# Interface changes in a minibinder designed against a TIGR01244 family phosphatase

The target was a TIGR01244 family phosphatase from Acetobacteraceae.

Target sequence: MQPKHLSHKLSVSTQLTHEDFSELAKGGVRTVINNRPDGEDAGQMTAAAAAALARQHGMDYHHIPLTMKDISPEAIERFAAVLEKAEGRVHAHCRSGTRSALLWALSEVKAGRMSVDEACAAVAKHGFDVPPAVVHHHSQRHSQGAKR

Starting binder sequence: LSKKERNQLLDDMELVDNIQQIIQQLQQQLQGQGGGGNSQQQQQQQQQQQQLLQLLRRELRKLKKKVKKQLPKIPKPNKQNARVREYYRRFRRA

Here is the predicted structure of the unmutated complex.
């Protein structure tokens, strides 16, 4: 797979293969975020299998699944929190990389580091097309985060 | 369709649903707010919601047009998984 470096800290890609985990670890990645729900395609590596593989290579693993149909405030906040708190480089993925790029764009806008247009342009440089009004709307939402 | 184009099409079809849900939510909020007292803050919020609604409708129209162009290029649509088959049927009717 070919990682797309959205920032110094974060790269994104398509679905990871078994061999990709060793390459990520060698490249200095310490945290993997999986934004893909299990079962989207036949033969897709499960999050459980990927978590074990990441740990074998000394990397932390977070499964934060997202569909474009349901862009939840909880997933946005979990993604931002993992990215902010992680030491070292982070790699996120889904089927195409677009959902991971969207979550990054939202995290940058919600933190006030970029405008909506700046964040959308940043991911567009890597071929990720995210609608600005969708980014705007979801950047204004707050999760019910204290709900247990 | 290339693998990248197929992946983008699948994401776009799901985004159509998300944008439609946001539009419905904003429409309900605007209808529910119209009868109350109109402070300066409420008027500004309603104006921002109306502007977002117009942008979302524009983006939805563009996205539906993009999906309509690409959807017929899916090979053997009746052999696709249930999620793809459902979207194919919905966009064929539109």

Every structure and binding outcome described here is a prediction from a modelled interface, not a measurement.

## The target's Lys69 loop and Ala133–His138 helix

In comparison to the baseline, the best design so far and initially the starting sequence, the binder carrying D17E showed essentially no change in predicted affinity. Asp17, in binder helix 1, only grazed the target's Lys69, whereas the longer glutamate packed against it. The closer contact brought no evident benefit, and the change was not kept.

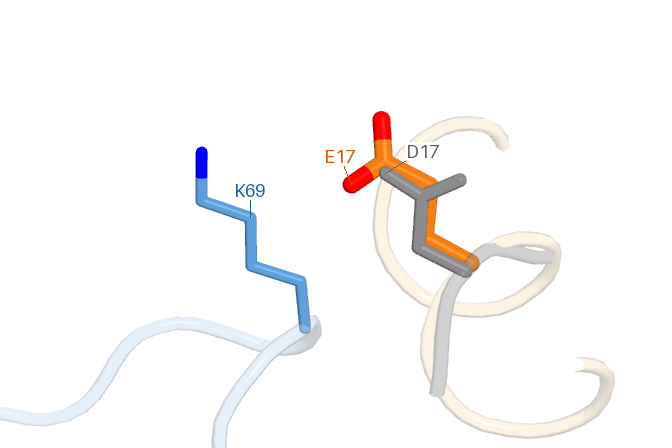
D17E beside the target's Lys69, with the old side chain in gray, the new one in orange and target residues in blue. Only one of the repeated predictions is pictured each time, with dashes for its possible hydrogen bonds; the text counts only contacts that most of the models share.

When given E14H, the binder was expected to bind worse. Glu14, in helix 1, had packed against the target's Met68 and Lys69 and hydrogen-bonded to the Met68 backbone. Histidine retained only the Met68 packing, and the binder's Asn18 also stopped packing on Lys69. A rigid ring may have fitted this loop less comfortably than a flexible chain. Glu14 stayed.

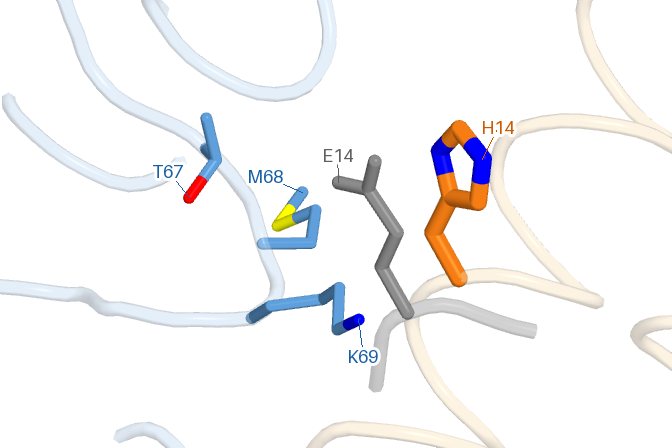
E14H with the target's Thr67, Met68 and Lys69.

The change E59A left modelled binding about the same. Glu59, in binder helix 2, had rested on the target's Pro131 and Ala133 and formed a hydrogen bond to the Ala133 backbone, while alanine merely brushed Ala133. These contacts therefore seemed dispensable in this design, although the alanine was not adopted.

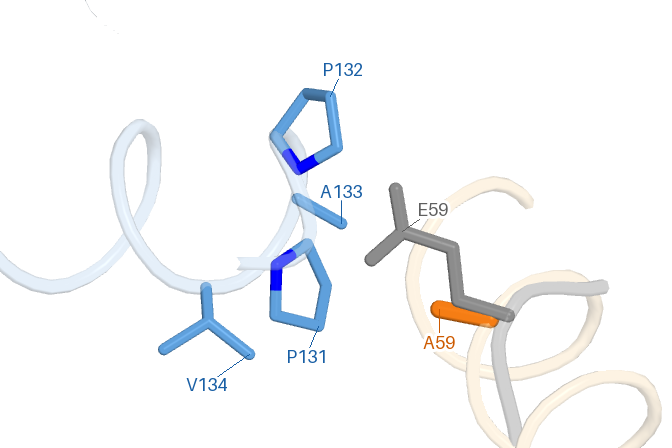
E59A with target residues Pro131 to Val134.

The I22L variant was predicted to be a weaker binder than the baseline. Ile22, in helix 1, lay against the target's His137 and His138, but leucine reached only His137. Since the side chains are equal in size and both hydrophobic, shape was the likely cause, with the β-branched isoleucine fitting more closely. It was retained.

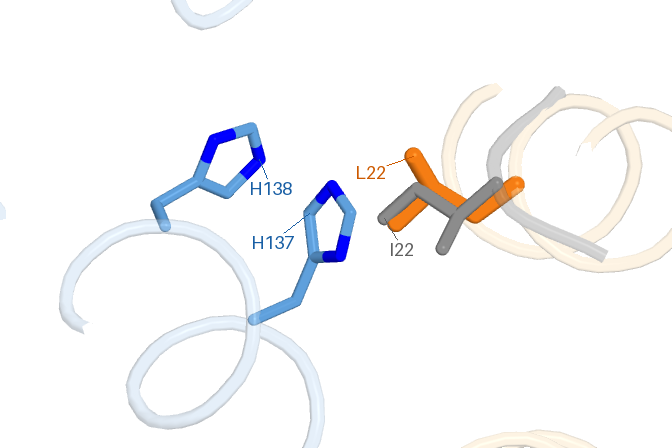
I22L with the target's His137 and His138.

## Around the target's Arg95, Lys69 and His137

For R83E, the computed outcome against the baseline was roughly flat. Arg83, in binder helix 3, sat near the like charge of the target's Arg95. Glutamate formed a salt bridge there but approached the target's Asp41, plausibly exchanging one repulsion for another. Elsewhere, the binder's Asp11 gained a hydrogen bond to the target's Thr98, while its Asn18 and Leu52 lost packing on Lys69 and Ala133, respectively. The baseline stood.

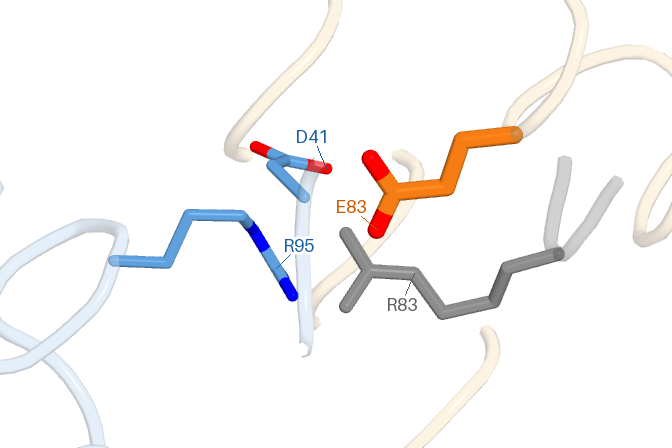
R83E with the target's Asp41 and Arg95, the old binder laid onto the new pose.

Relative to the baseline, the binder carrying N18H+L52Y showed a loss of predicted affinity. His18 preserved the asparagine's hydrogen bonds to the target's Lys69 backbone and His138, and added packing on Ile71. In helix 2, Tyr52 still touched the target's Ala133 but exchanged His137 for His136. The binder's Leu55 gained contact with Ala133, while its Ile22 lost contact with His138. The larger side chains may have shifted the helices, but neither could be blamed individually, and both were discarded.

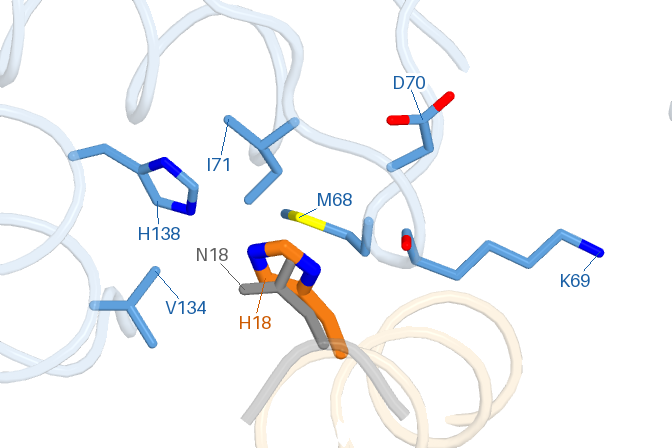
N18H with the target's Met68 to Ile71, Val134 and His138.

With Q25R, the binder was expected to bind much as before. Gln25, in helix 1, had only skimmed the target's His137, and arginine found no lasting partner. The binder's Leu52 also lost its packing on His137. Position 25 appeared peripheral, and glutamine remained.

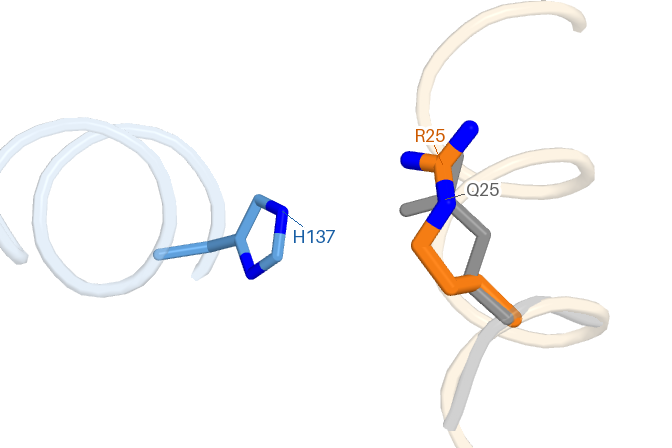
Q25R near the target's His137.

Together, E14A+Y87W made little difference to modelled binding and were not carried forward. Ala14 kept the packing on the target's Met68 but gave up the backbone hydrogen bond and the Lys69 contact. In helix 3, Trp87 lost the tyrosine's faint contact with Lys69. The binder's Asn18 stopped packing on Lys69, and its Asp11 gained a hydrogen bond to the target's Thr98. Unless the tryptophan or that new bond compensated, the penalty for E14H probably reflected histidine itself more than the missing glutamate contacts.

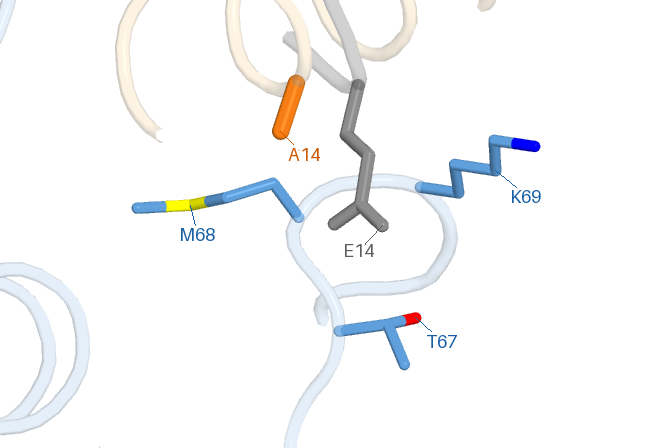
E14A with the target's Thr67, Met68 and Lys69.

The D11Q variant was a weaker predicted binder than the baseline. Asp11, in helix 1, formed a salt bridge with the target's Arg95, hydrogen-bonded to Ser96 and packed against Met68. Glutamine preserved only the bond to Ser96. A neutral amide cannot form a salt bridge, which suggested that the charge mattered, although the added length and lost packing may have contributed. Asp11 was kept.

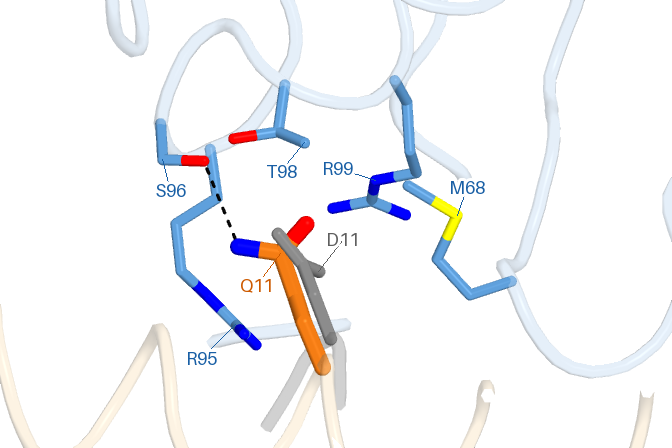
D11Q with the target's Met68, Arg95, Ser96, Thr98 and Arg99.

## The middle of binder helix 1 and its surroundings

The computed outcome for E14R+L15R was strongly negative, and the pair was rejected. The binder's Glu14 had lain along the target's Met68–Lys69 loop, and its Leu15 against the hydrophobic patch of Met68, Pro131 and Val134. No reliable pose emerged for the variant, so its contacts were unknown. Forcing a charge into that patch, or adding positive charge near the target's Lys69, could each have been responsible.

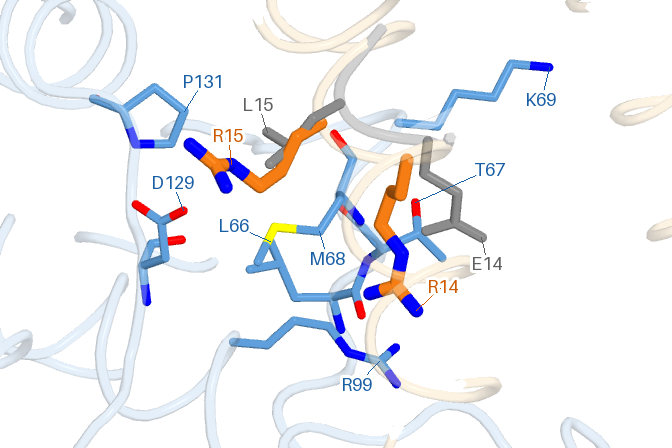
L15R and E14R laid onto the earlier design's pose, with target residues including Met68, Lys69, Arg99, Asp129 and Pro131.

Compared with the baseline, the binder carrying I22Y showed a large loss of predicted affinity. The complex could not be modelled with confidence, leaving no new contacts to examine. The bulky phenol ring probably did not fit where the binder's Ile22 met the target's His137 and His138. Like the leucine result, this suggested a site sensitive to shape, and isoleucine stayed.

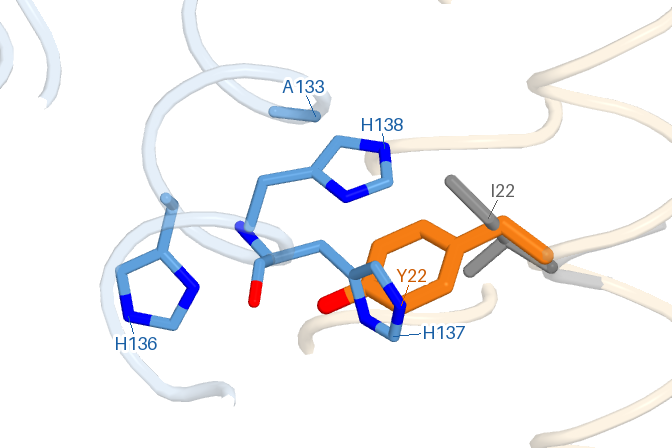
I22Y laid onto the earlier design's pose, with the target's Ala133, His136, His137 and His138.

Given E14Q, the binder was expected to bind about as well as before. Glutamine reproduced the glutamate's packing on the target's Met68 and Lys69 and its hydrogen bond to the Met68 backbone. Negative charge thus seemed unnecessary at binder position 14 in this design, but the change offered no advantage and was set aside.

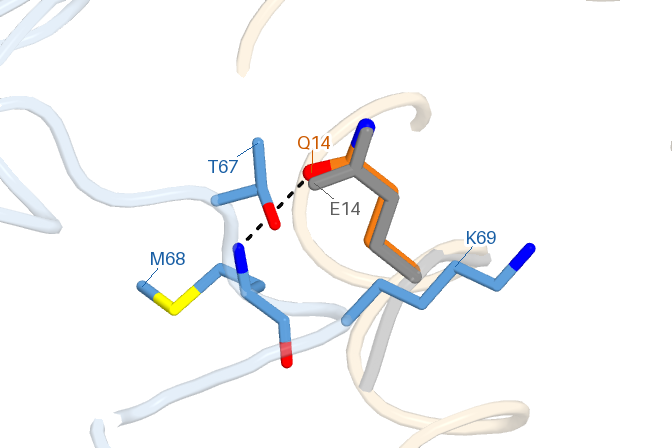
E14Q with the target's Thr67, Met68 and Lys69.

The change A82P had no appreciable effect on modelled binding. Neither alanine nor proline at this helix 3 position made persistent contact with the target. Proline can disrupt a helix, but no such cost was apparent at the interface. Ala82 remained.

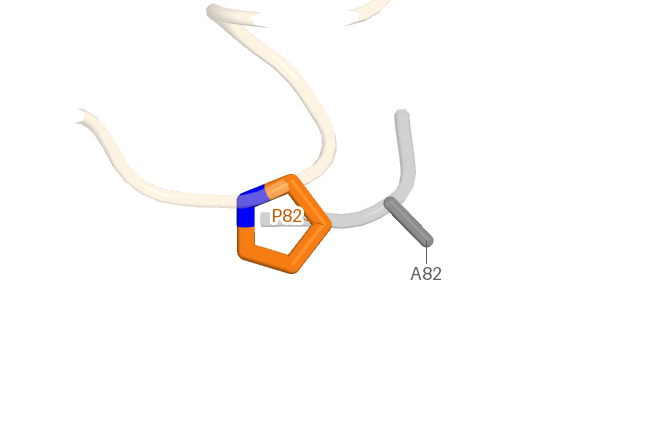
A82P, with no target residue close enough to be drawn.

The L15M+E59D variant was predicted to be a stronger binder and became the baseline. Met15 packed on the same target residues as leucine had, namely Met68, Pro131 and Val134. The shorter Asp59 kept the Pro131 contact and the hydrogen bond to the Ala133 backbone, but no longer packed on Ala133. The binder's Asn18 lost its hydrogen bond to the target's His138. These contacts did not explain the gain. Flexible methionine may have settled better into the hydrophobic patch, but neither change was tested alone.

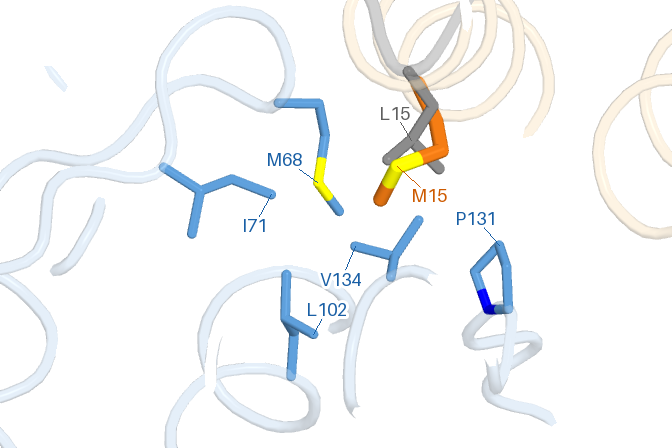
L15M with the target's Met68, Ile71, Leu102, Pro131 and Val134.

For N18A, the computed outcome against this new baseline was positive, and the change was carried forward. The binder's Asn18 had packed on the target's Lys69 and hydrogen-bonded to its backbone. Alanine gave up that bond but packed on both Met68 and Lys69. The binder's Gln21 took over the backbone bond, while its Arg6 and Glu14 formed salt bridges with the target's Asp41 and Arg95, respectively. Binder Leu52 lost contact with target His136. A small, helix-favoring residue may have let helix 1 seat more snugly along the loop.

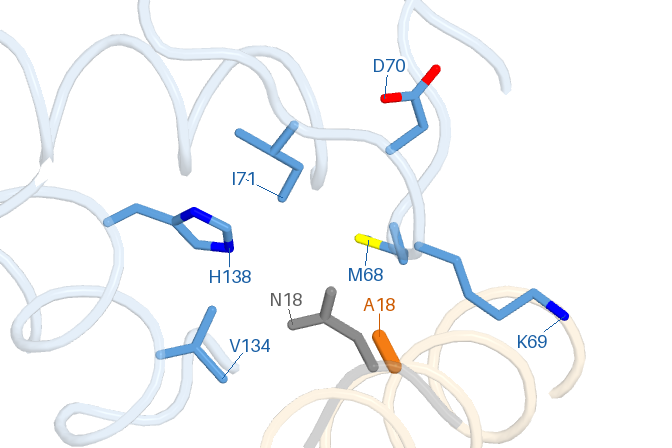
N18A with the target's Met68 to Ile71, Val134 and His138.

## The start of binder helix 1 and the periphery

Against the baseline, now including Ala18, the binder carrying Q8E+L53I showed virtually unchanged predicted affinity. Gln8 had lightly touched the target's Ser96, Thr98 and Gly127, and glutamate grazed only Ser96. Binder position 53, in helix 2, made no sustained contact with either side chain, although the adjacent Leu52 regained packing on the target's His136. Both positions seemed marginal, and neither change was kept.

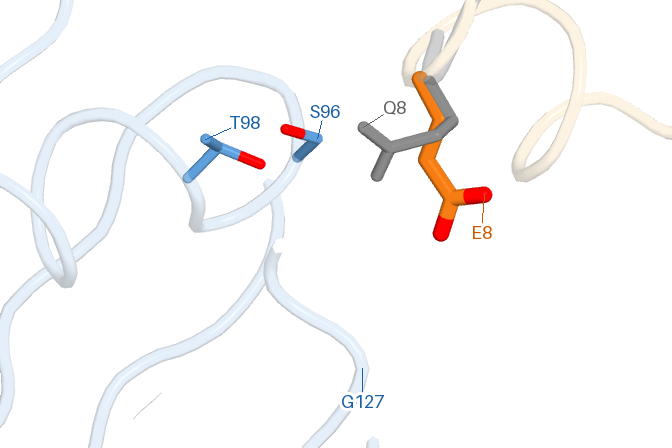
Q8E with the target's Ser96, Thr98 and Gly127.

If given N7D, the binder was likely to bind about the same, according to the prediction. Like Asn7, aspartate packed on the target's Arg95, but it formed no salt bridge and lay near the like charge of the target's Asp41. The binder's Gln8 gained packing on the target's Ser96 and a hydrogen bond to Thr98, while the Lys4 residues of the two chains drew close. Gains and repulsions may have cancelled, and Asn7 stayed.

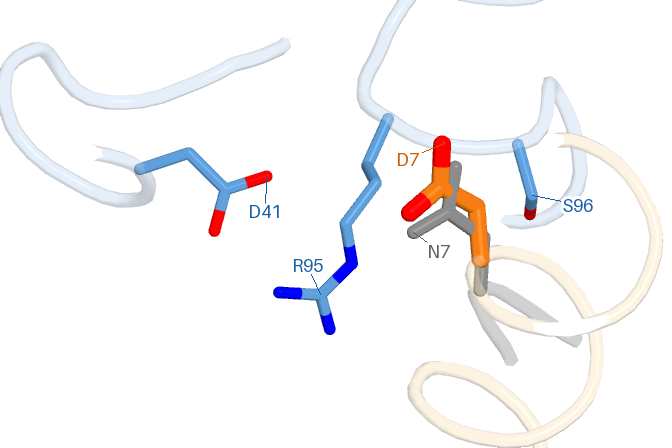
N7D with the target's Asp41, Arg95 and Ser96.

The change R92K left modelled binding essentially where it was. This helix 3 position had no stable contact with the target before or after the conservative exchange. The binder's Gln8 gained a hydrogen bond to the target's Thr98 and its Arg6 lost the salt bridge to Asp41, shifts with no obvious link to position 92. The change was not adopted.

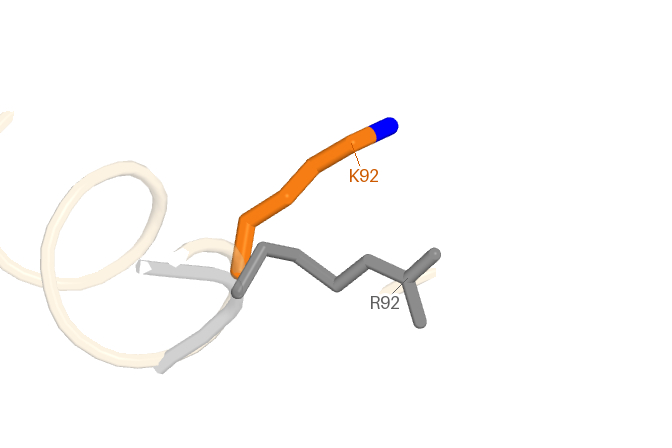
R92K, with no target residue near enough to be drawn.

## The interface as a whole

The best design carried L15M+E59D+N18A. It had a confidently modelled interface and was predicted to bind far better than the starting binder.

Final binder sequence: LSKKERNQLLDDMEMVDAIQQIIQQLQQQLQGQGGGGNSQQQQQQQQQQQQLLQLLRRDLRKLKKKVKKQLPKIPKPNKQNARVREYYRRFRRA

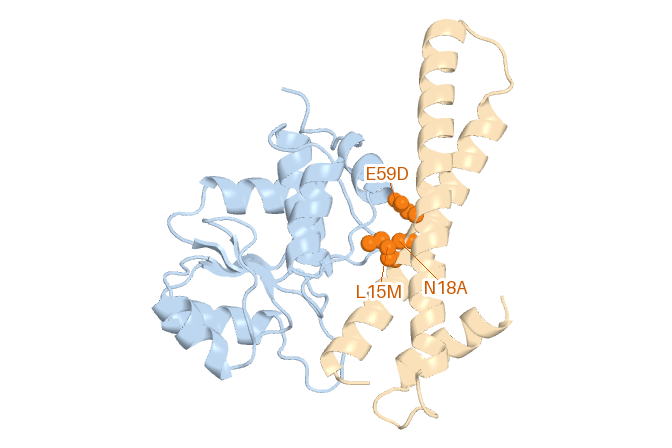
The whole final complex, with the target in pale blue, the binder in pale orange and side chains that differ from the start as orange spheres.

The predictions favored a binder whose first helix combined charge pairing with closely fitted hydrophobic packing. Aspartate was preferred to glutamine at position 11, where it engaged the target's Arg95 and Ser96. Position 15 suited a nonpolar chain against the target's Met68, Pro131 and Val134, with methionine favored in combination with Asp59 and supported by the neighboring Ile19. Position 18 favored a small alanine against the Met68–Lys69 loop, and position 22 favored isoleucine beside the target's His137. Position 14 accepted glutamate or glutamine, although glutamine was tested only before the salt bridge to Arg95 appeared.

Binder helix 2 supplied Leu52 and Leu56 against the target's Ala133, Asp59 at its backbone, and Lys66 opposite Asp129. Of these, only position 59 was varied alone, and it tolerated alanine.

The changes to avoid, on these predictions, were glutamine at binder position 11, histidine at 14, leucine and especially tyrosine at 22, paired arginines at 14 and 15, and histidine at 18 together with tyrosine at 52. Peripheral changes brought little, and acidic residues placed near the target's Arg95 from positions 7 or 83 also approached Asp41 and gave no predicted gain.